User: The target is a bacterial HTH LysR-type domain-containing protein: MDIPFTLRQIQYFQAAASAGSIAAAAKHMNITPTALALALDELEKQLGLTLILRRKGRGVVLTSDGQRILEKSEDLIGSS

The starting antibody Fv, numbered sequentially along each chain, is: VH: EVKLLESGPGLVAPSESLSITCTISGFSLTDYAVSWIRQPPGKGLEWLGVIRPDGSTSFNSLFKSRLSITRDNSKSQVFLEMDSLQTDDTAMYYCAKLLPNGTLDYWGQGTSVTVSS VL: EIVMTQSPKFMSTSIGDRVNITCKATQNVFLFFTWYQQKPGQSPQALIFLIFAHLTGVPARFTGSGSGTDFTLTINNVKSEDLADYFCLQSFSSELTFGSGTKLEIK

Here is the predicted structure of the unmutated complex.
Amino acid sequence: MDIPFTLRQIQYFQAAASAGSIAAAAKHMNITPTALALALDELEKQLGLTLILRRKGRGVVLTSDGQRILEKSEDLIGSS
Amino acid sequence: EVKLLESGPGLVAPSESLSITCTISGFSLTDYAVSWIRQPPGKGLEWLGVIRPDGSTSFNSLFKSRLSITRDNSKSQVFLEMDSLQTDDTAMYYCAKLLPNGTLDYWGQGTSVTVSS
Amino acid sequence: EIVMTQSPKFMSTSIGDRVNITCKATQNVFLFFTWYQQKPGQSPQALIFLIFAHLTGVPARFTGSGSGTDFTLTINNVKSEDLADYFCLQSFSSELTFGSGTKLEIK
């Protein structure tokens, strides 16, 4: 089985969605904002989806695909 | 633009071997896996196997003893070999690009193989 | 081997109808599930990947849903161009398996 992402990348995505910003999520996860942003970029690349949008003055906003991945991420984490 | 094109013998006698070449453009075999799929006339899709960027392979367990998948990265070609063909191996044979997320996003047009005396 | 049981095998419908095609896996395949469409005389084309995500150019009237072992492709407002065979695929295992297919005919 060639799983294209890690559970850690999913957890970083969940943190970004919950916190509403890369910086706040990174602080919560005890990593740099750059490291968290790179992990999210890799997750999006491997899934072939855009999960978040970064807009001026708004922080992180989920796309419709991002919302669906967030909803299904509980199954991924809970089953592991 | 991503393209895959299958080239095969058309007609094969029973008990003989099949060789099909998939010629790739628009991506590198070191970046994406290629799967082989077949479809007997009027029937569904059967996955045959895959060759991955690292050169590793996996096969459908029903066909594993008769299949070989190899490649030539410099020519952008993937090769399917199947031994001991029978009439029920008559099918359309496809190669397709496999994404890390498990999607077969680009397919060749297929090449028809008929096994008949 | 993960077996994908697809139903119905055959469906006849009218333009404008809503159609559901289902696929059931013998074990959890998580997100690694894709729907394919094959129009007459053509190669299959990916339609919906990761259960719900649309490939480029796929009309919004196609939706994918489900989780784990039970998956549904819904076609709203069926159009004549939707005449095709539909196949599900699991890619969780290193041995990929297709469902047996659904032939959709338009009355």
């Amino acid at each position: 089985m060639d799983i294209p992402f890690t559970l850690r990348q999913i957890q970083y995505f969940q943190a970004a969605a919950s916190a509403g910003s890369i910086a706040a999520a990174a602080k919560h996860m005890n990593i740099t904002p750059t490291a968290l942003a790179l992990a999210l970029d890799e997750l999006e690349k491997q899934l072939g989806l855009t999960l978040i949008l970064r807009r001026k003055g708004r922080g992180v906003v989920l796309t419709s695909d991002g919302q669906r991945i967030l909803e299904k991420s509980e199954d991924l984490i809970g089953s592991s | 633009e991503v393209k895959l094109l299958e080239s095969g013998p058309g007609l094969v006698a029973p008990s003989e071997s099949l060789s099909i070449t998939c010629t790739i453009s628009g991506f590198s075999l070191t970046d994406y896996a290629v799967s082989w799929i077949r479809q007997p006339p009027g029937k569904g899709l059967e996955w045959l196997g895959v060759i991955r960027p690292d050169g590793s392979t996996s096969f459908n367990s029903l066909f594993k003893s008769r299949l070989s998948i190899t490649r030539d990265n410099s020519k952008s070609q993937v090769f399917l070999e199947m031994d001991s063909l029978q009439t029920d191996d008559t099918a359309m044979y496809y190669c397709a690009k496999l994404l890390p997320n498990g999607t077969l996003d680009y397919w060749g047009q297929g090449t028809s193989v008929t096994v008949s005396s | 081997e993960i077996v994908m049981t697809q139903s119905p095998k055959f469906m006849s419908t009218s333009i404008g109808d809503r159609v559901n095609i289902t696929c059931k896996a013998t074990q959890n395949v998580f997100l690694f599930f894709t729907w394919y469409q094959q129009k007459p005389g053509q190669s299959p084309q990916a339609l919906i990947f990761l259960i719900f995500a649309h490939l480029t150019g796929v009309p919004a009237r196609f939706t994918g849903s489900g989780s784990g072992t039970d998956f549904t492709l819904t076609i709203n407002n069926v159009k004549s161009e939707d005449l095709a065979d539909y196949f599900c695929l699991q890619s969780f295992s290193s041995e990929l398996t297709f469902g047996s297919g659904t032939k959709l005919e338009i009355k």

Where do they meet?

Reply: The site combines helical target residues, including L47, I69, K72 and L76, with loop residues M1 to F5, G48 and L49. Light-chain CDR-L1 and CDR-L2 supply mostly hydrophobic contacts. Heavy-chain R52 forms a salt bridge with target D2, and heavy-chain N101 hydrogen-bonds to the backbone of target L47. All structures and binding outcomes here are computed, and none is measured.

User: What does light-chain L31I do?

Reply: It ranks higher than the starting design and becomes the parent, the design that candidates are built on and compared with. Both side chains rest against target K72 and L76. Isoleucine branches nearer the backbone and may fit that space more snugly, though the contacts show no difference.

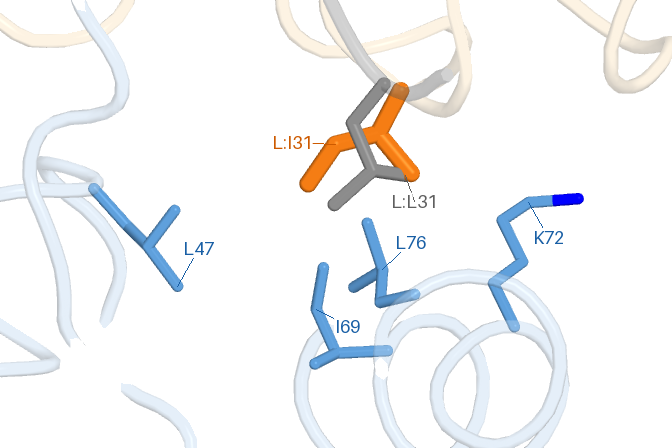
Light-chain L31I near target K72 and L76, with the old side chain gray, the new one orange and target residues blue. Here and below, any dashes link polar atoms that lie close in one sampled model; the text counts only contacts that most of the models share.

User: How about heavy-chain R52Q with light-chain L50A?

Reply: That candidate scores far below the parent and has no reliable placement on the target. Glutamine lacks the charge for the salt bridge to target D2, and alanine has little of leucine's reach toward target L47 and L49. Either loss could be responsible.

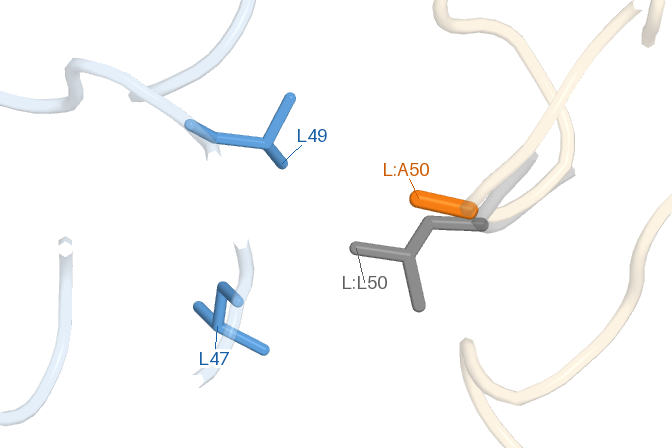
Light-chain L50A beside target L47 and L49.

User: And light-chain I31T?

Reply: It is predicted to bind far worse, with an uncertain binding mode. Threonine keeps the branching but is smaller and polar, which suggests that target L76 and the carbon stem of target K72 need a larger hydrophobic partner.

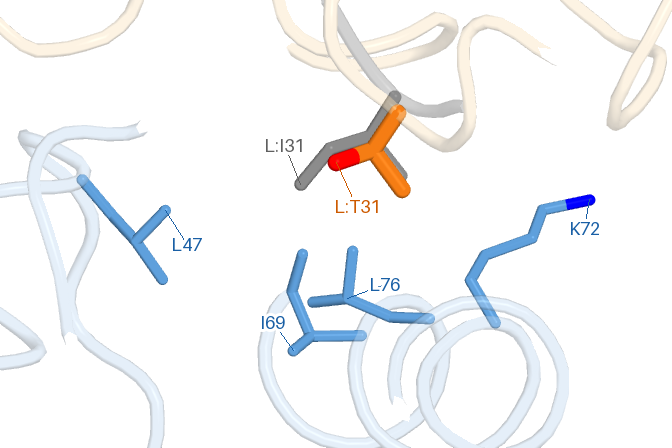
Light-chain I31T with target L47, I69, K72 and L76.

User: What happens with light-chain F30N/L50M?

Reply: The pair ranks far lower. Light-chain F30 lies against target D75, L76 and S79; asparagine still meets L76 and makes hydrogen bonds to S79 and the D75 backbone. Methionine at light-chain 50 keeps target L47 but loses target L49. The new bonds apparently do not make up for the lost hydrophobic contact, though neither replacement is isolated.

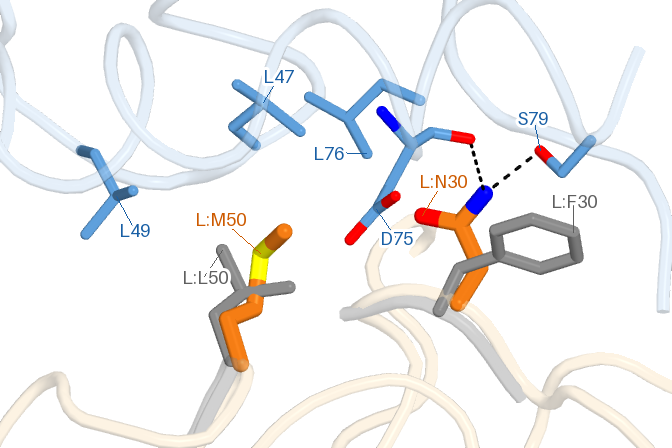
Light-chain F30N/L50M with target L47, L49, D75, L76 and S79.

User: What about light-chain F92P, in CDR-L3?

Reply: It scores level with the parent, which stays in place. Phenylalanine covers target M1 and I3, whereas proline only grazes target M1 and D2. This contact at the target's N-terminus seems to contribute little.

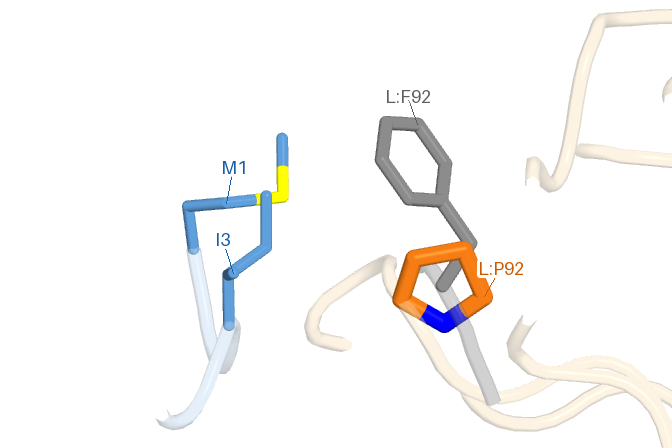
Light-chain F92P near target M1 and I3.

User: How does heavy-chain N101G with light-chain F30L fare?

Reply: It falls far below the parent, and the complex is no longer modelled with confidence. Glycine removes the side chain that sits against target L47, probably along with the hydrogen bond. Leucine offers less surface to target D75, L76 and S79. This candidate alone cannot separate the effects.

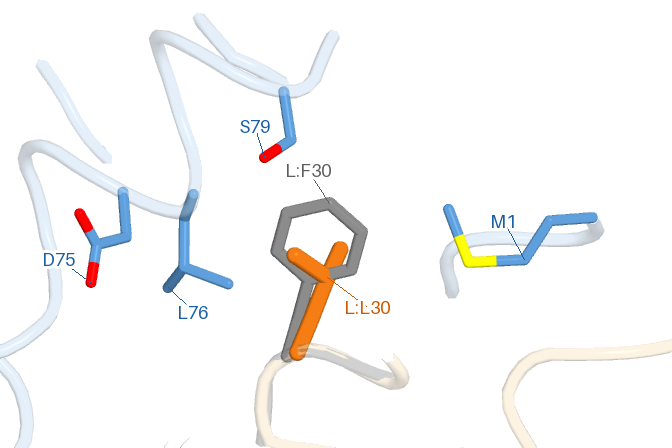
Light-chain F30L with target M1, D75, L76 and S79.

User: And light-chain F30L/F32M?

Reply: This candidate is predicted to bind better and becomes the parent. Light-chain L30 keeps only target L76, and light-chain M32 keeps target P4 while giving up I3 and F5. Meanwhile light-chain N28 gains a hydrogen bond to target S79, and light-chain I31 reaches target F5.

Slimmer side chains may let CDR-L1 settle differently, though the credit belongs to the pair. Since F30L is tolerated here, heavy-chain N101G is the likelier cause of the previous drop.

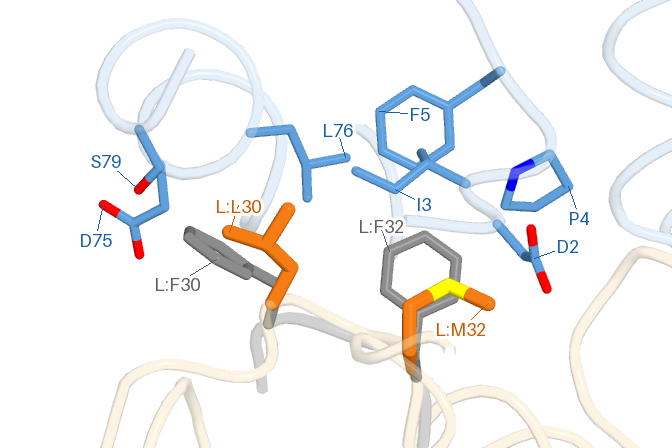
Light-chain F30L/F32M with target D2 to F5, D75, L76 and S79.

User: What comes of light-chain L50R/A53T?

Reply: It ranks far lower, with no dependable docking position. Arginine brings a charge where leucine nestles against target L47 and L49, and threonine adds bulk where alanine just brushes target L49. Both plausibly disturb this hydrophobic patch.

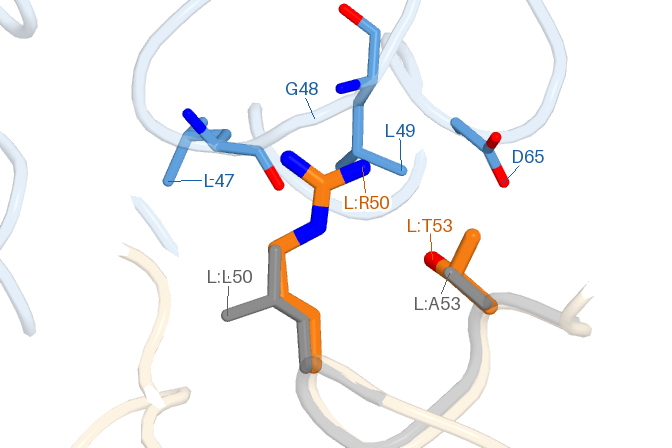
Light-chain L50R/A53T, laid onto the parent's pose, with target L47, G48, L49 and D65.

User: How about heavy-chain N101E with light-chain F52Q?

Reply: Predicted binding is far worse, and the arrangement is unresolved. Unlike asparagine, charged glutamate has no side-chain donor to offer the target L47 backbone. Glutamine replaces a ring that spans target D65, R68, I69 and K72. Either change could be costly.

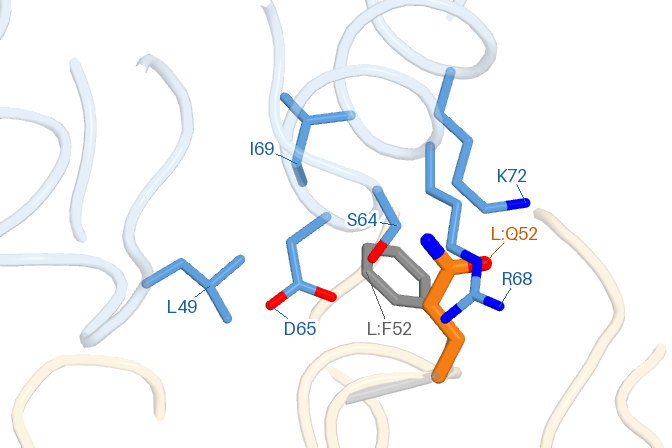
Light-chain F52Q, laid onto the parent's pose, with target D65, R68, I69 and K72.

User: And light-chain F49M/F52V?

Reply: Together they score far below the parent and leave the placement in doubt. Light-chain F49, a framework residue, covers target G48 and L49, while light-chain F52 lies along the target helix from D65 to K72. Both replacements are hydrophobic, so size or flat aromatic shape probably matters at one or both positions.

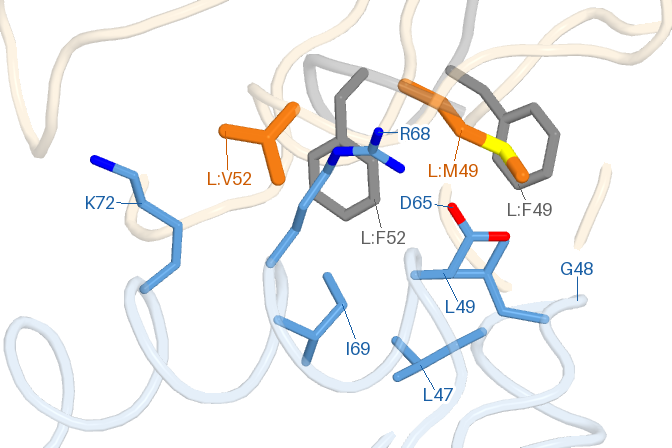
Light-chain F49M/F52V with target G48, L49, D65, R68, I69 and K72.

User: What does light-chain I31M do?

Reply: It ranks lower. Methionine keeps target K72 and L76 but trades target F5 for I69, and neighbouring light-chain L30 loses target L76. A longer, more flexible chain seems to seat the loop less well than compact isoleucine.

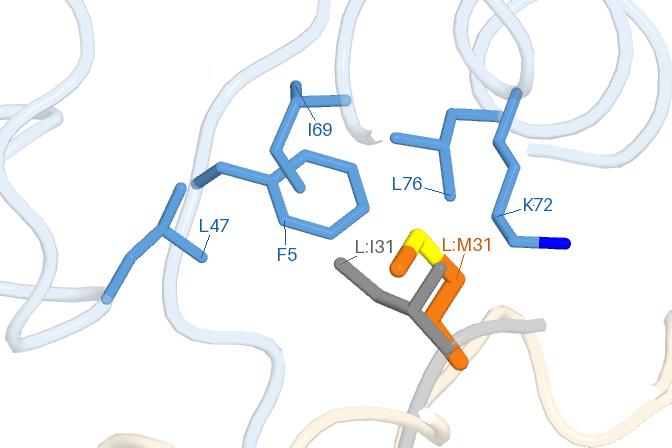
Light-chain I31M with target F5, I69, K72 and L76.

User: What about light-chain A53L?

Reply: This replacement is predicted to bind far worse, and no convincing complex emerges. Alanine makes only glancing contact with target L49, yet that need not mean spare room. Leucine may crowd the interface or distort CDR-L2.

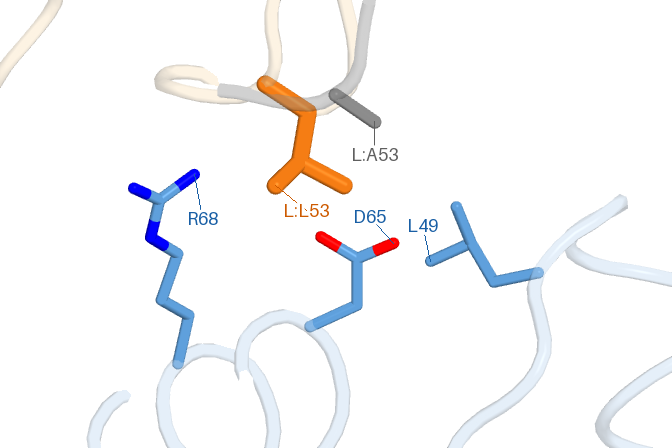
Light-chain A53L near target L49, D65 and R68.

User: How does light-chain I31L/I51T compare?

Reply: It scores below the parent. Leucine at light-chain 31 holds target K72 and L76 but loses F5, and threonine at light-chain 51 gives up isoleucine's contact with target K72. This agrees with the earlier preference for I31, leaving the share due to I51T unknown.

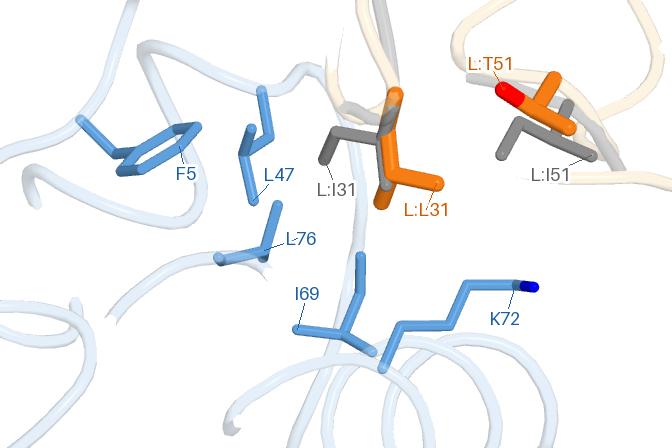
Light-chain I31L/I51T with target F5, K72 and L76.

User: And heavy-chain D54G with light-chain F33L?

Reply: The candidate ranks higher and becomes the parent. Neither position touches the target consistently, before or after, so the contacts do not explain the gain. An indirect effect on the shape of CDR-H2 or CDR-L1 is possible.

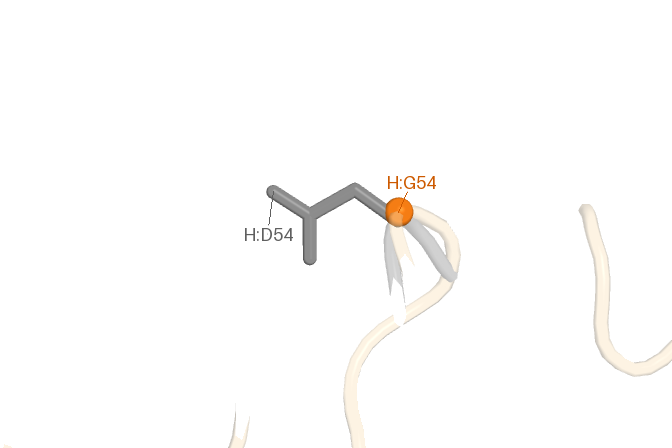
Heavy-chain D54G, with no target residue close enough to be drawn.

User: What happens with heavy-chain N101G and light-chain A53N?

Reply: It ranks far lower and cannot be placed reliably. Glycine again strips away the side chain facing target L47, and asparagine enlarges a residue that lightly touches target L49 and D65. Both positions feature in earlier drops, so either could account for this one.

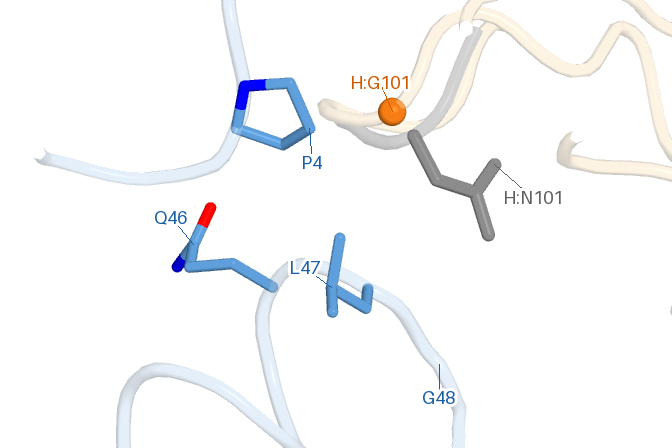
Heavy-chain N101G, laid onto the parent's pose, with target P4, Q46, L47 and G48.

User: How about light-chain F52R?

Reply: It is predicted to bind far worse, with an uncertain pose. Arginine could in principle pair with target D65, but it would also sit near positively charged target R68 and K72. Glutamine and valine here also appear in much lower-ranked candidates, so the likeliest shared cause is losing the ring that covers target I69 and the stems of R68 and K72.

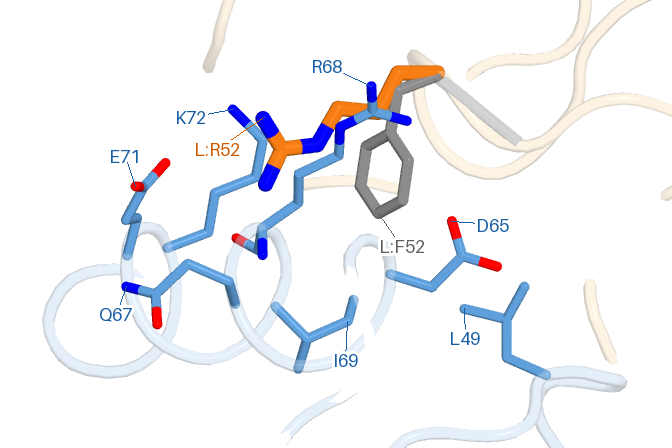
Light-chain F52R, laid onto the parent's pose, with target D65, R68, I69 and K72.

User: Which design comes out best overall?

Reply: The one carrying heavy-chain D54G and light-chain F30L/L31I/F32M/F33L. It ranks far higher than the start, and its interface is confidently predicted. Its sequence is: VH: EVKLLESGPGLVAPSESLSITCTISGFSLTDYAVSWIRQPPGKGLEWLGVIRPGGSTSFNSLFKSRLSITRDNSKSQVFLEMDSLQTDDTAMYYCAKLLPNGTLDYWGQGTSVTVSS VL: EIVMTQSPKFMSTSIGDRVNITCKATQNVLIMLTWYQQKPGQSPQALIFLIFAHLTGVPARFTGSGSGTDFTLTINNVKSEDLADYFCLQSFSSELTFGSGTKLEIK

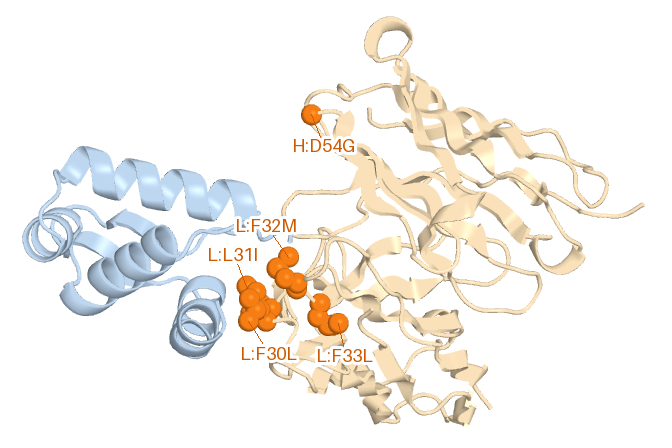
The whole final complex, with the target pale blue, the binder pale orange and the side chains that differ from the start as orange spheres.

User: So what does this target want from a binder?

Reply: The predictions favor closely fitted hydrophobic side chains, mostly from the light chain. Single replacements give the clearest evidence: isoleucine at light-chain 31 against target F5, K72 and L76, phenylalanine at light-chain 52 along the target helix around I69, and a small alanine at light-chain 53. Light-chain L30 and M32 are favored as a pair over phenylalanines, with light-chain N28 bonding to target S79.

Combined replacements give less certain support for keeping light-chain F49 and L50 on the target patch from L47 to L49, light-chain I51 against target K72, heavy-chain N101 at target L47, and heavy-chain R52 opposite target D2. Light-chain 92 tolerates proline, and heavy-chain G54 with light-chain L33 helps without direct contact.

The predictions argue against putting polar or charged side chains into the main hydrophobic contacts, shrinking the CDR-L2 residues that make them, or enlarging light-chain 53.